The target was an NlpC/P60 domain-containing protein from Selenomonadales.

Target sequence: MINLNDLIGIPFKDGGRDLTGIDCWGLSCEVFSRYGITLPDYHISAMDTAKIGQQMIESECEWLEVTAPLPVPCLVVIRLACGSWANHVGVYIGSGKFIHAYSASGVCITRTYDPGWKNKIIGYYVPKG

Starting nanobody (VHH) binder, numbered sequentially along the chain: EVQLVESGGGLVQAGGSLRLSCAASGFTVSDHRMYWYRQAPGKEREWVAAISSSGRTAYADSVKGRFTISRDNSKNTVYLQMNSLKPEDTAVYYCNVKVIDSDLDVYEYWGQGTQVTVSS

This is the structural model for those sequences.
């Protein structure tokens, strides 16, 4: 029922918040919004996306970790293998898949068990009401 | 069944214009991000232009200012207006879309292509 087709292939743009270029946080906000959920305002607009995971960890009341069976949507928190902090997010959309804006590919859907990604996933989170 | 059918290609003198069409069926073009690509002989297929669901456009540097992507939602059709054509624009032009299925897999669809030949 939720249409995500128009998001696929949007190019990655650090700080991007629209359909001409979007980053991993901007995409996550858009997807959650389509599910009727407004993500918390962390004042991370125009932000350093490398700090998203740090912001979530340091926030005392904003996110709850979830385990299988995963709810839809939930945030997928990822540590990229570039030596950076936990610095990438996507949104679990069911069927073992998450949608995310990744710098090398733009907006795409990736399986949570994909060998290139499964060991980089730190956890799954839902916003606390 | 998703199908994309390109038309409007042909032979044109350098400096001339052509308008390509991509008639789509099996999905609604305004719900998707639509693309034009091209492939010259012996070269890899390269991106040319894109139009978003909201109608915003993007172009490869090599065609910026000369090509315009547009669509007509009532005809479920995407267009590529090509002006100031150069011999290096000679290629087969392809329409492209990515569609998410009910299992959340992404499938990529291509048209058959339409040949554009720009003579000097």
């Amino acid at each position: 029922m939720i249409n995500l087709n128009d998001l696929i292939g949007i190019p990655f743009k650090d700080g991007g918040r629209d359909l001409t270029g979007i980053d991993c946080w901007g995409l996550s906000c858009e997807v959650f919004s389509r599910y009727g959920i407004t993500l918390p305002d962390y004042h991370i607009s125009a932000m350093d996306t490398a700090k998203i995971g740090q912001q979530m960890i340091e926030s005392e009341c904003e996110w709850l970790e979830v385990t299988a069976p995963l709810p839809v949507p939930c945030l997928v928190v990822i540590r990229l293998a570039c030596g950076s902090w936990a610095n990438h997010v996507g949104v679990y959309i069911g069927s073992g898949k998450f949608i995310h804006a990744y710098s090398a590919s733009g907006v795409c859907i990736t399986r949570t068990y994909d060998p290139g990604w499964k060991n980089k996933i730190i956890g799954y989170y839902v916003p606390k009401g | 069944e998703v199908q994309l059918v390109e038309s409007g290609g042909g032979l044109v003198q350098a400096g001339g214009s052509l308008r390509l069409s991509c008639a789509a069926s099996g999905f609604t073009v305004s719900d998707h991000r639509m693309y034009w690509y091209r492939q010259a002989p012996g070269k890899e297929r390269e991106w040319v232009a894109a139009i978003s669901s909201s109608g915003r456009t993007a172009y490869a540097d090599s065609v910026k200012g000369r090509f315009t992507i547009s669509r007509d939602n009532s005809k479920n059709t995407v267009y590529l207006q090509m002006n100031s054509l150069k011999p290096e624009d000679t290629a087969v032009y392809y329409c492209n879309v990515k569609v998410i299925d009910s299992d959340l897999d992404v499938y990529e669809y291509w048209g058959q292509g339409t040949q554009v030949t720009v003579s000097s």

All structures and effects described here were computed rather than measured, with each effect coming from a comparison of predicted interfaces.

The first variant changed D to Q at position 105 of the binder, in CDR3. Its predicted affinity for the target fell sharply relative to the starting design, which remained the baseline. D105 had formed a salt bridge with the target's K97, whereas the Q105 variant could not be placed on the target with confidence. Glutamine can still form hydrogen bonds, but it is longer and neutral, so the loss probably reflected the missing charge pair.

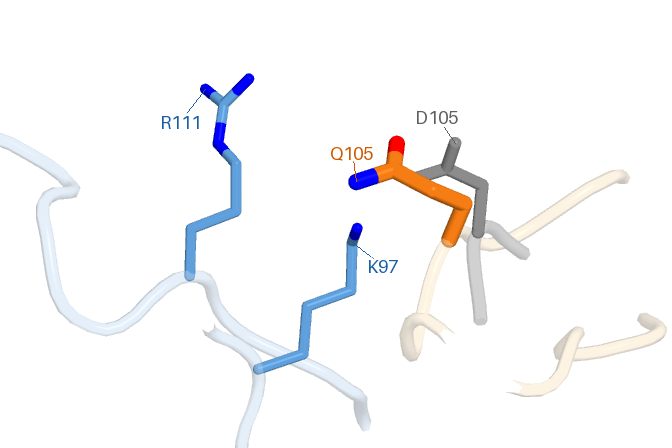
D to Q at position 105, laid onto the earlier design's pose, with the old side chain in gray, the new one in orange and target residues K97 and R111 in blue. In every panel, a dashed line is a polar contact in that particular model; some don't hold up in repeat predictions, and the text doesn't count them.

After a change of R to N at position 33, in CDR1, the binder showed a predicted loss in affinity relative to the baseline, and the change was dropped. R33 had lain against the target's G9 and I10 and hydrogen-bonded to the backbone of its L19. With asparagine, no reliable binding arrangement emerged. Arginine combines a long aliphatic stem with a hydrogen-bonding tip, and the much shorter asparagine was presumably unable to cover both parts of this loop surface.

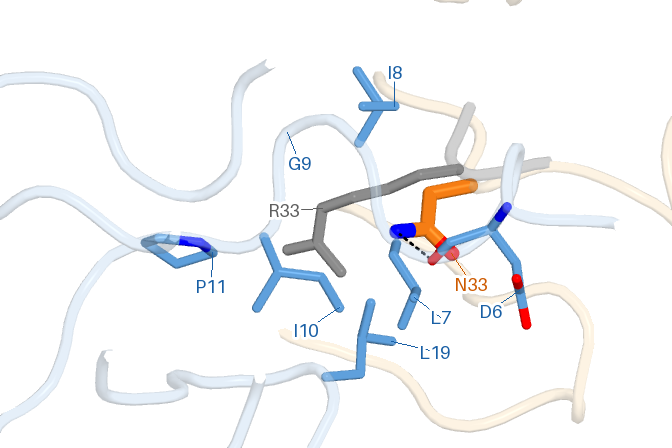
R to N at position 33, with target residues including G9, I10 and L19.

The variant with R to Y at position 33 lost affinity in the prediction and was set aside. In place of arginine's contacts with target residues G9, I10 and L19, there was only an uncertain placement. Tyrosine is large and has a polar tip of its own, which suggested that size was not enough. Its rigid, neutral ring may have been a poor substitute for a flexible, charged chain.

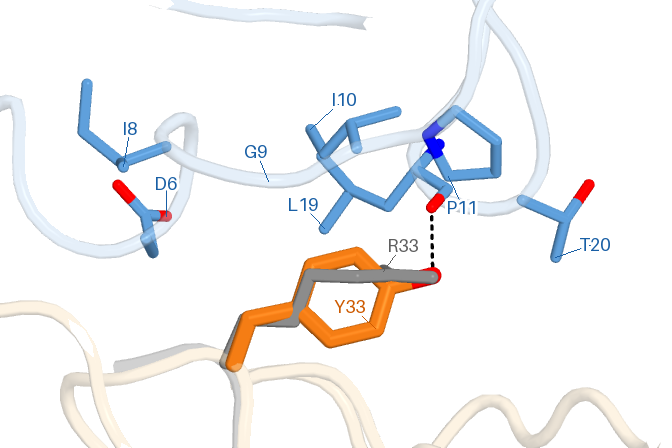
R to Y at position 33, with target residues including G9, I10 and L19.

According to the prediction, the variant with V to L at position 106, in CDR3, bound the target far worse than the baseline, so valine stayed. V106 had rested on a hydrophobic patch formed by the target's I8 and I109, while the leucine variant found no dependable pose. Leucine is also nonpolar, but it has an extra carbon and branches farther from the backbone. The likely inference was that this spot was sensitive to shape as well as hydrophobicity.

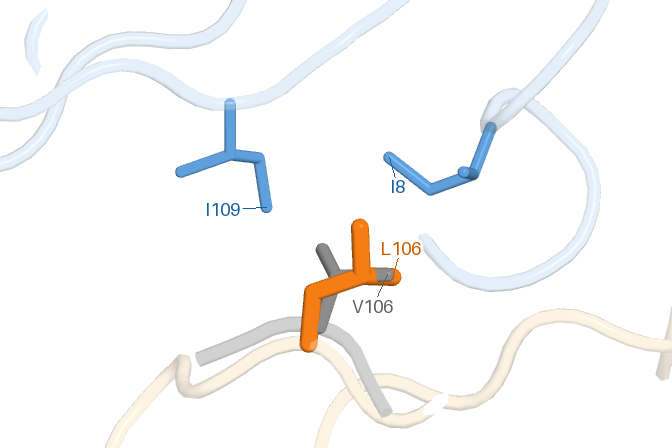
V to L at position 106, with target residues I8 and I109.

When D to V at position 31 and H to D at position 32 were put into CDR1 together, predicted affinity fell steeply, and neither was kept. The binder's D31 had made a backbone-to-backbone hydrogen bond with the target's D6, and H32 had sat against the target's N5. The double variant's position on the target was uncertain. Losing the histidine ring and placing a negative charge near D6 could have hurt, as could a branched valine altering the loop, but the two changes could not be separated.

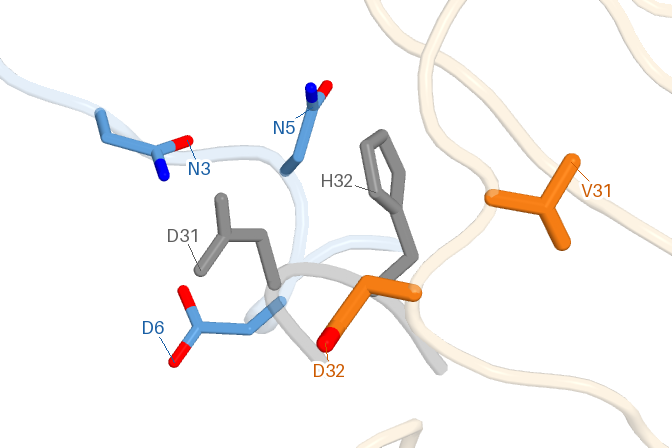
D to V at position 31 and H to D at position 32, with target residues N3, N5 and D6.

According to the structural model, R to K at position 56, in CDR2, increased binding to the target, and this variant became the baseline. R56 had touched the target's T20, and K56 did the same. Lysine preserved the positive charge and aliphatic stem with a smaller end group. That may have fitted more easily beside T20, although the unchanged contact did not explain the gain.

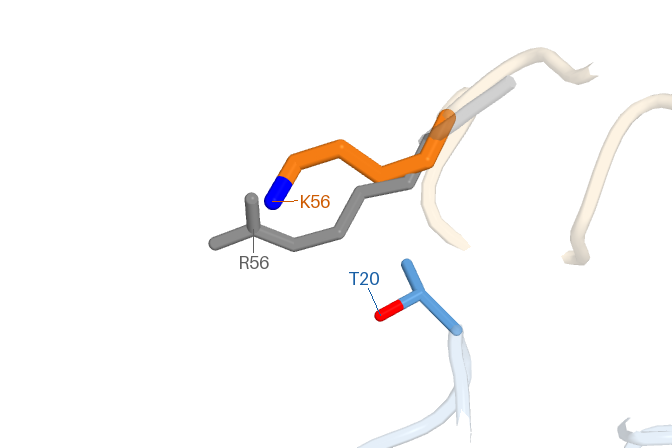
R to K at position 56, with target residue T20.

For the variant combining R to Y at position 33 with S to T at position 52, predicted affinity dropped far below the baseline. In the K56 baseline, R33 lay against the target's I10, and S52 in CDR2 only grazed the target's L19. The variant had no trustworthy pose, and both changes were discarded. Tyrosine at 33 had already been unfavorable alone, though in an earlier background, so the effect of threonine's added methyl group remained unclear.

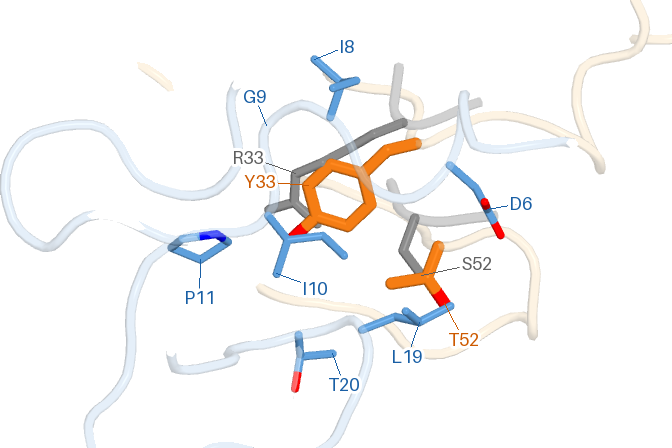
R to Y at position 33 and S to T at position 52, with target residues including I10 and L19.

After R to L at position 33, the binder was predicted to have lower affinity than the baseline, which stayed as it was. Leucine retained arginine's contact with the target's I10 and added one with its D6. Elsewhere, the backbone of binder residue D31 exchanged its hydrogen bond to the target's D6 for one to N3, and binder residue K56 lost touch with the target's T20. Leucine could evidently supply nonpolar contact, but beside an acidic residue it offered no charge or hydrogen bond, and the binder seemed to settle less favorably.

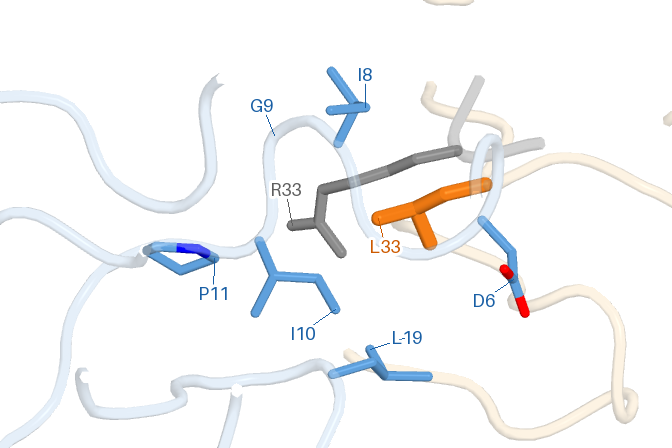
R to L at position 33, with target residues including D6 and I10.

The variant with I to L at position 100 and D to T at position 105, both in CDR3, lost much of its predicted affinity and was not carried forward. I100 had nestled among the target's L4, N5, I8 and I109, with a backbone hydrogen bond to N5. In this baseline, D105 formed salt bridges with both K97 and R111 of the target. The double variant could not be confidently positioned. Removing the charge at 105 was a plausible cause, given the glutamine result, but the reshaped side chain at 100 could also have contributed.

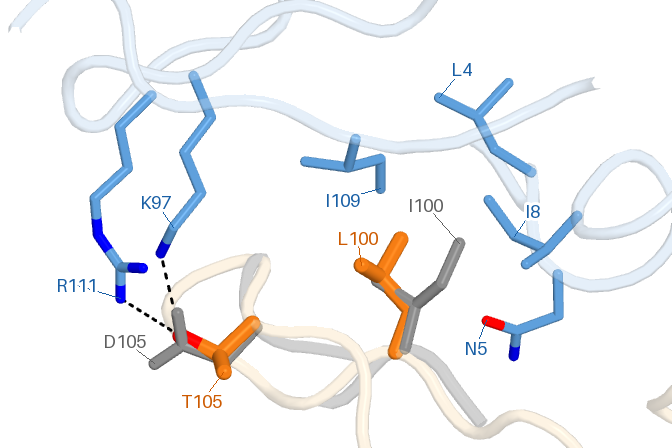
I to L at position 100 and D to T at position 105, with target residues L4, N5, I8, K97, I109 and R111.

According to the prediction, the variant with R to S at position 33 bound far more weakly than the baseline, so arginine was retained. The contact between R33 and the target's I10 gave way to an unresolved binding arrangement. Serine probably offered too little reach and surface to stand in for arginine.

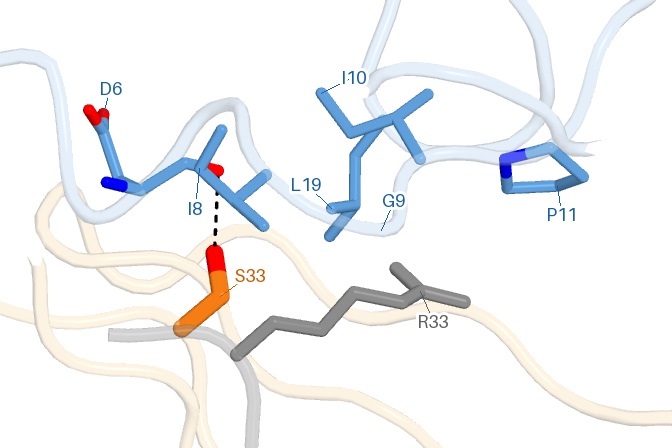
R to S at position 33, with target residues including I10 and L19.

When K to Y at position 98 was put into CDR3, predicted affinity rose, and the variant became the new baseline. Both lysine and tyrosine lay against the target's I8, and the binder's D31 gained a backbone hydrogen bond to the target's N3. An aromatic ring likely gave the isoleucine a broader nonpolar partner without bringing a charge alongside it.

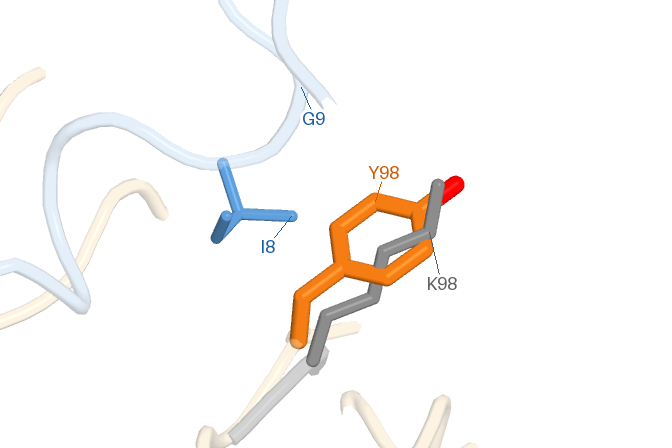
K to Y at position 98, with target residues I8 and G9.

According to the structural model, L to A at position 104, in CDR3, greatly decreased binding, and leucine was kept. L104 had covered the target's I93 and G94. Alanine still touched I93 and also met the target's K97, but it no longer reached G94. A single methyl group buries much less surface than leucine, which probably left this stretch of strand poorly covered.

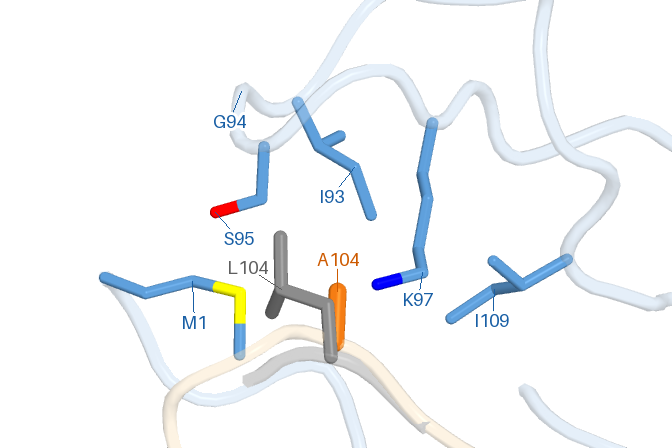
L to A at position 104, with target residues including I93, G94 and K97.

For the variant with D to L at position 31, predicted affinity rose above the baseline, and the change was carried forward. The binder's backbone hydrogen bond to the target's N3 was present before and after, so the contacts gave no direct explanation. Removing a negative charge near the target's D6 may have helped. Valine had also removed that charge in an unfavorable variant, but there an aspartate had been introduced next door.

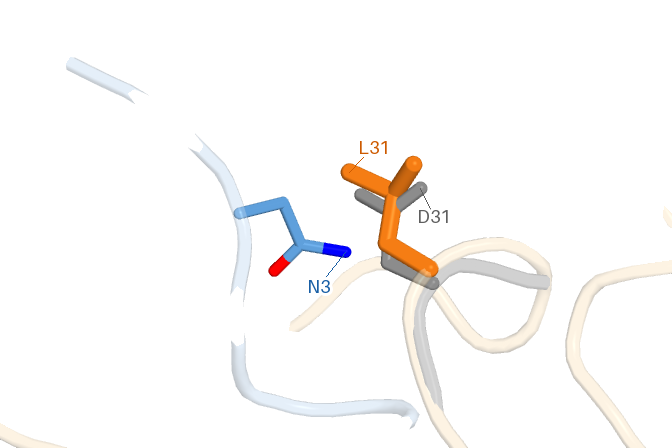
D to L at position 31, with target residue N3.

After S to E at position 54 and A to D at position 58, both in CDR2, the binder showed a predicted gain in affinity, and the pair joined the baseline. S54 had only brushed the target's L19, whereas E54 lay firmly against it, plausibly through its longer stem. Neither alanine nor aspartate at 58 made lasting contact with the target. The closer contact was a possible explanation, but neither change was tried alone.

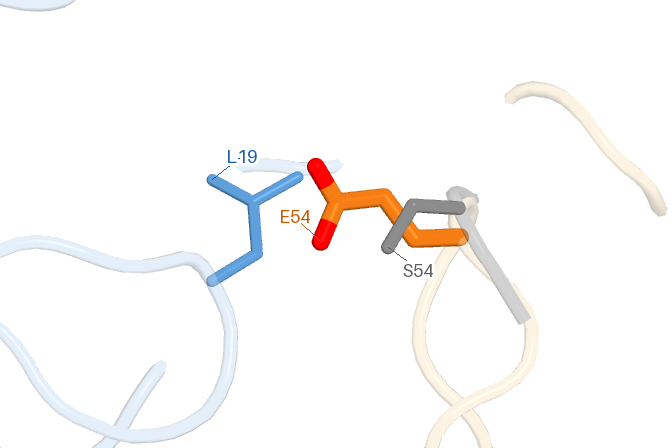
S to E at position 54, with target residue L19.

The variant with D to W at position 105 suffered a large loss of predicted affinity and was rejected. D105 had again paired with the target's K97 and R111, and with tryptophan the binder's placement became unreliable. Although an indole ring can interact with cations, it apparently could not replace a compact carboxylate here.

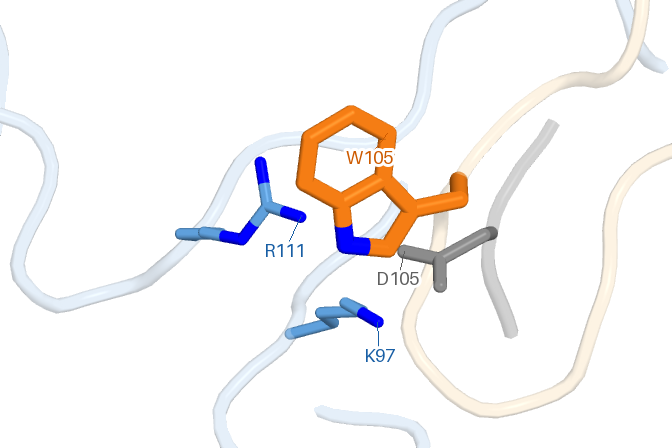
D to W at position 105, laid onto the earlier design's pose, with target residues K97 and R111.

According to the prediction, the variant with R to A at position 33 and I to L at position 100 bound far worse than the baseline, and neither change was adopted. R33 had contacted the target's I10 and hydrogen-bonded to its L19 backbone, while alanine merely skimmed its D6. L100 preserved isoleucine's contacts with target residues L4, N5, I8 and I109, including the backbone hydrogen bond to N5. The binder's Y98 gained contact with the target's G9, but its Y35 lost a hydrogen bond to the target's I8 backbone, and its K56 and L104 came away from the target's T20 and G94, respectively. This pattern pointed toward the loss of arginine, without isolating it.

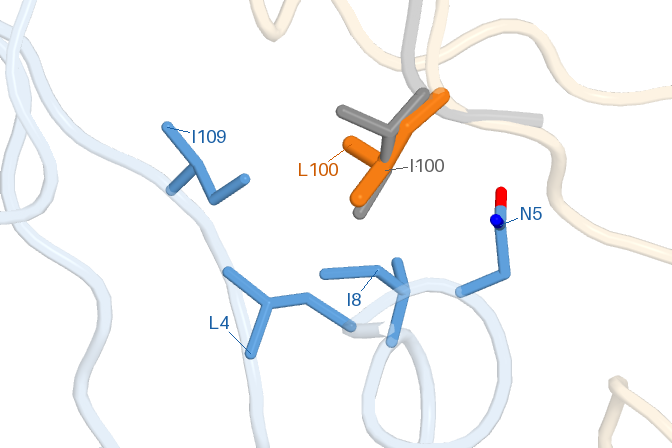
I to L at position 100, with target residues L4, N5, I8 and I109.

The best design carried D to L at position 31, S to E at 54, R to K at 56, A to D at 58 and K to Y at 98. Its interface was confidently modelled, and it was predicted to bind far better than the starting design.

Final sequence: EVQLVESGGGLVQAGGSLRLSCAASGFTVSLHRMYWYRQAPGKEREWVAAISSEGKTDYADSVKGRFTISRDNSKNTVYLQMNSLKPEDTAVYYCNVYVIDSDLDVYEYWGQGTQVTVSS

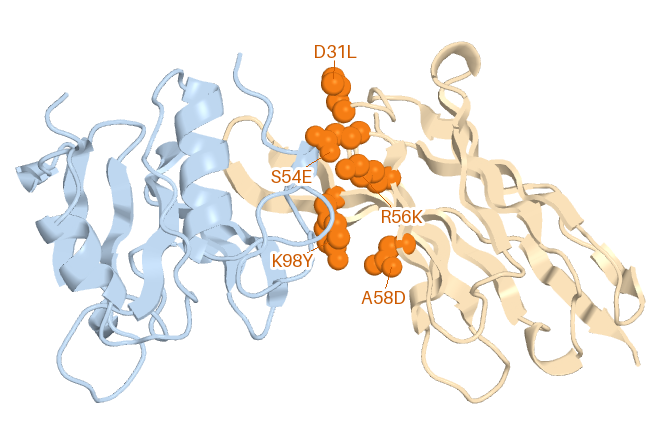
The whole final complex, with the target in pale blue, the binder in pale orange and the side chains that differ from the start as orange spheres.

Overall, the predictions favored a binder whose CDR3 matched the target's nonpolar surface and the positive charges beside it. The target's I8 was met by binder residues Y98, I100 and V106, with the latter two also covering its I109. Compact valine was preferred to leucine at 106, and substantial leucine to alanine at 104, over the target's I93 and G94. Position 105 called for a negative charge facing the target's K97 and R111, while the backbone of the binder's D103 also hydrogen-bonded to K97.

In CDR1 and CDR2, the predictions favored long, flexible arginine at 33, reaching the target's I10 and the backbone of its L19. Leucine was preferred at 31, lysine at 56 beside the target's T20, and glutamate at 54 beside its L19, tested only with aspartate at 58. Binder residues H32, Y35 and S53 supplied hydrogen bonds to the target's N5, the backbone of its I8 and G9, and its D6, respectively. The changes to avoid, by these predictions, were replacing R33, neutralizing D105, shrinking L104 and enlarging V106.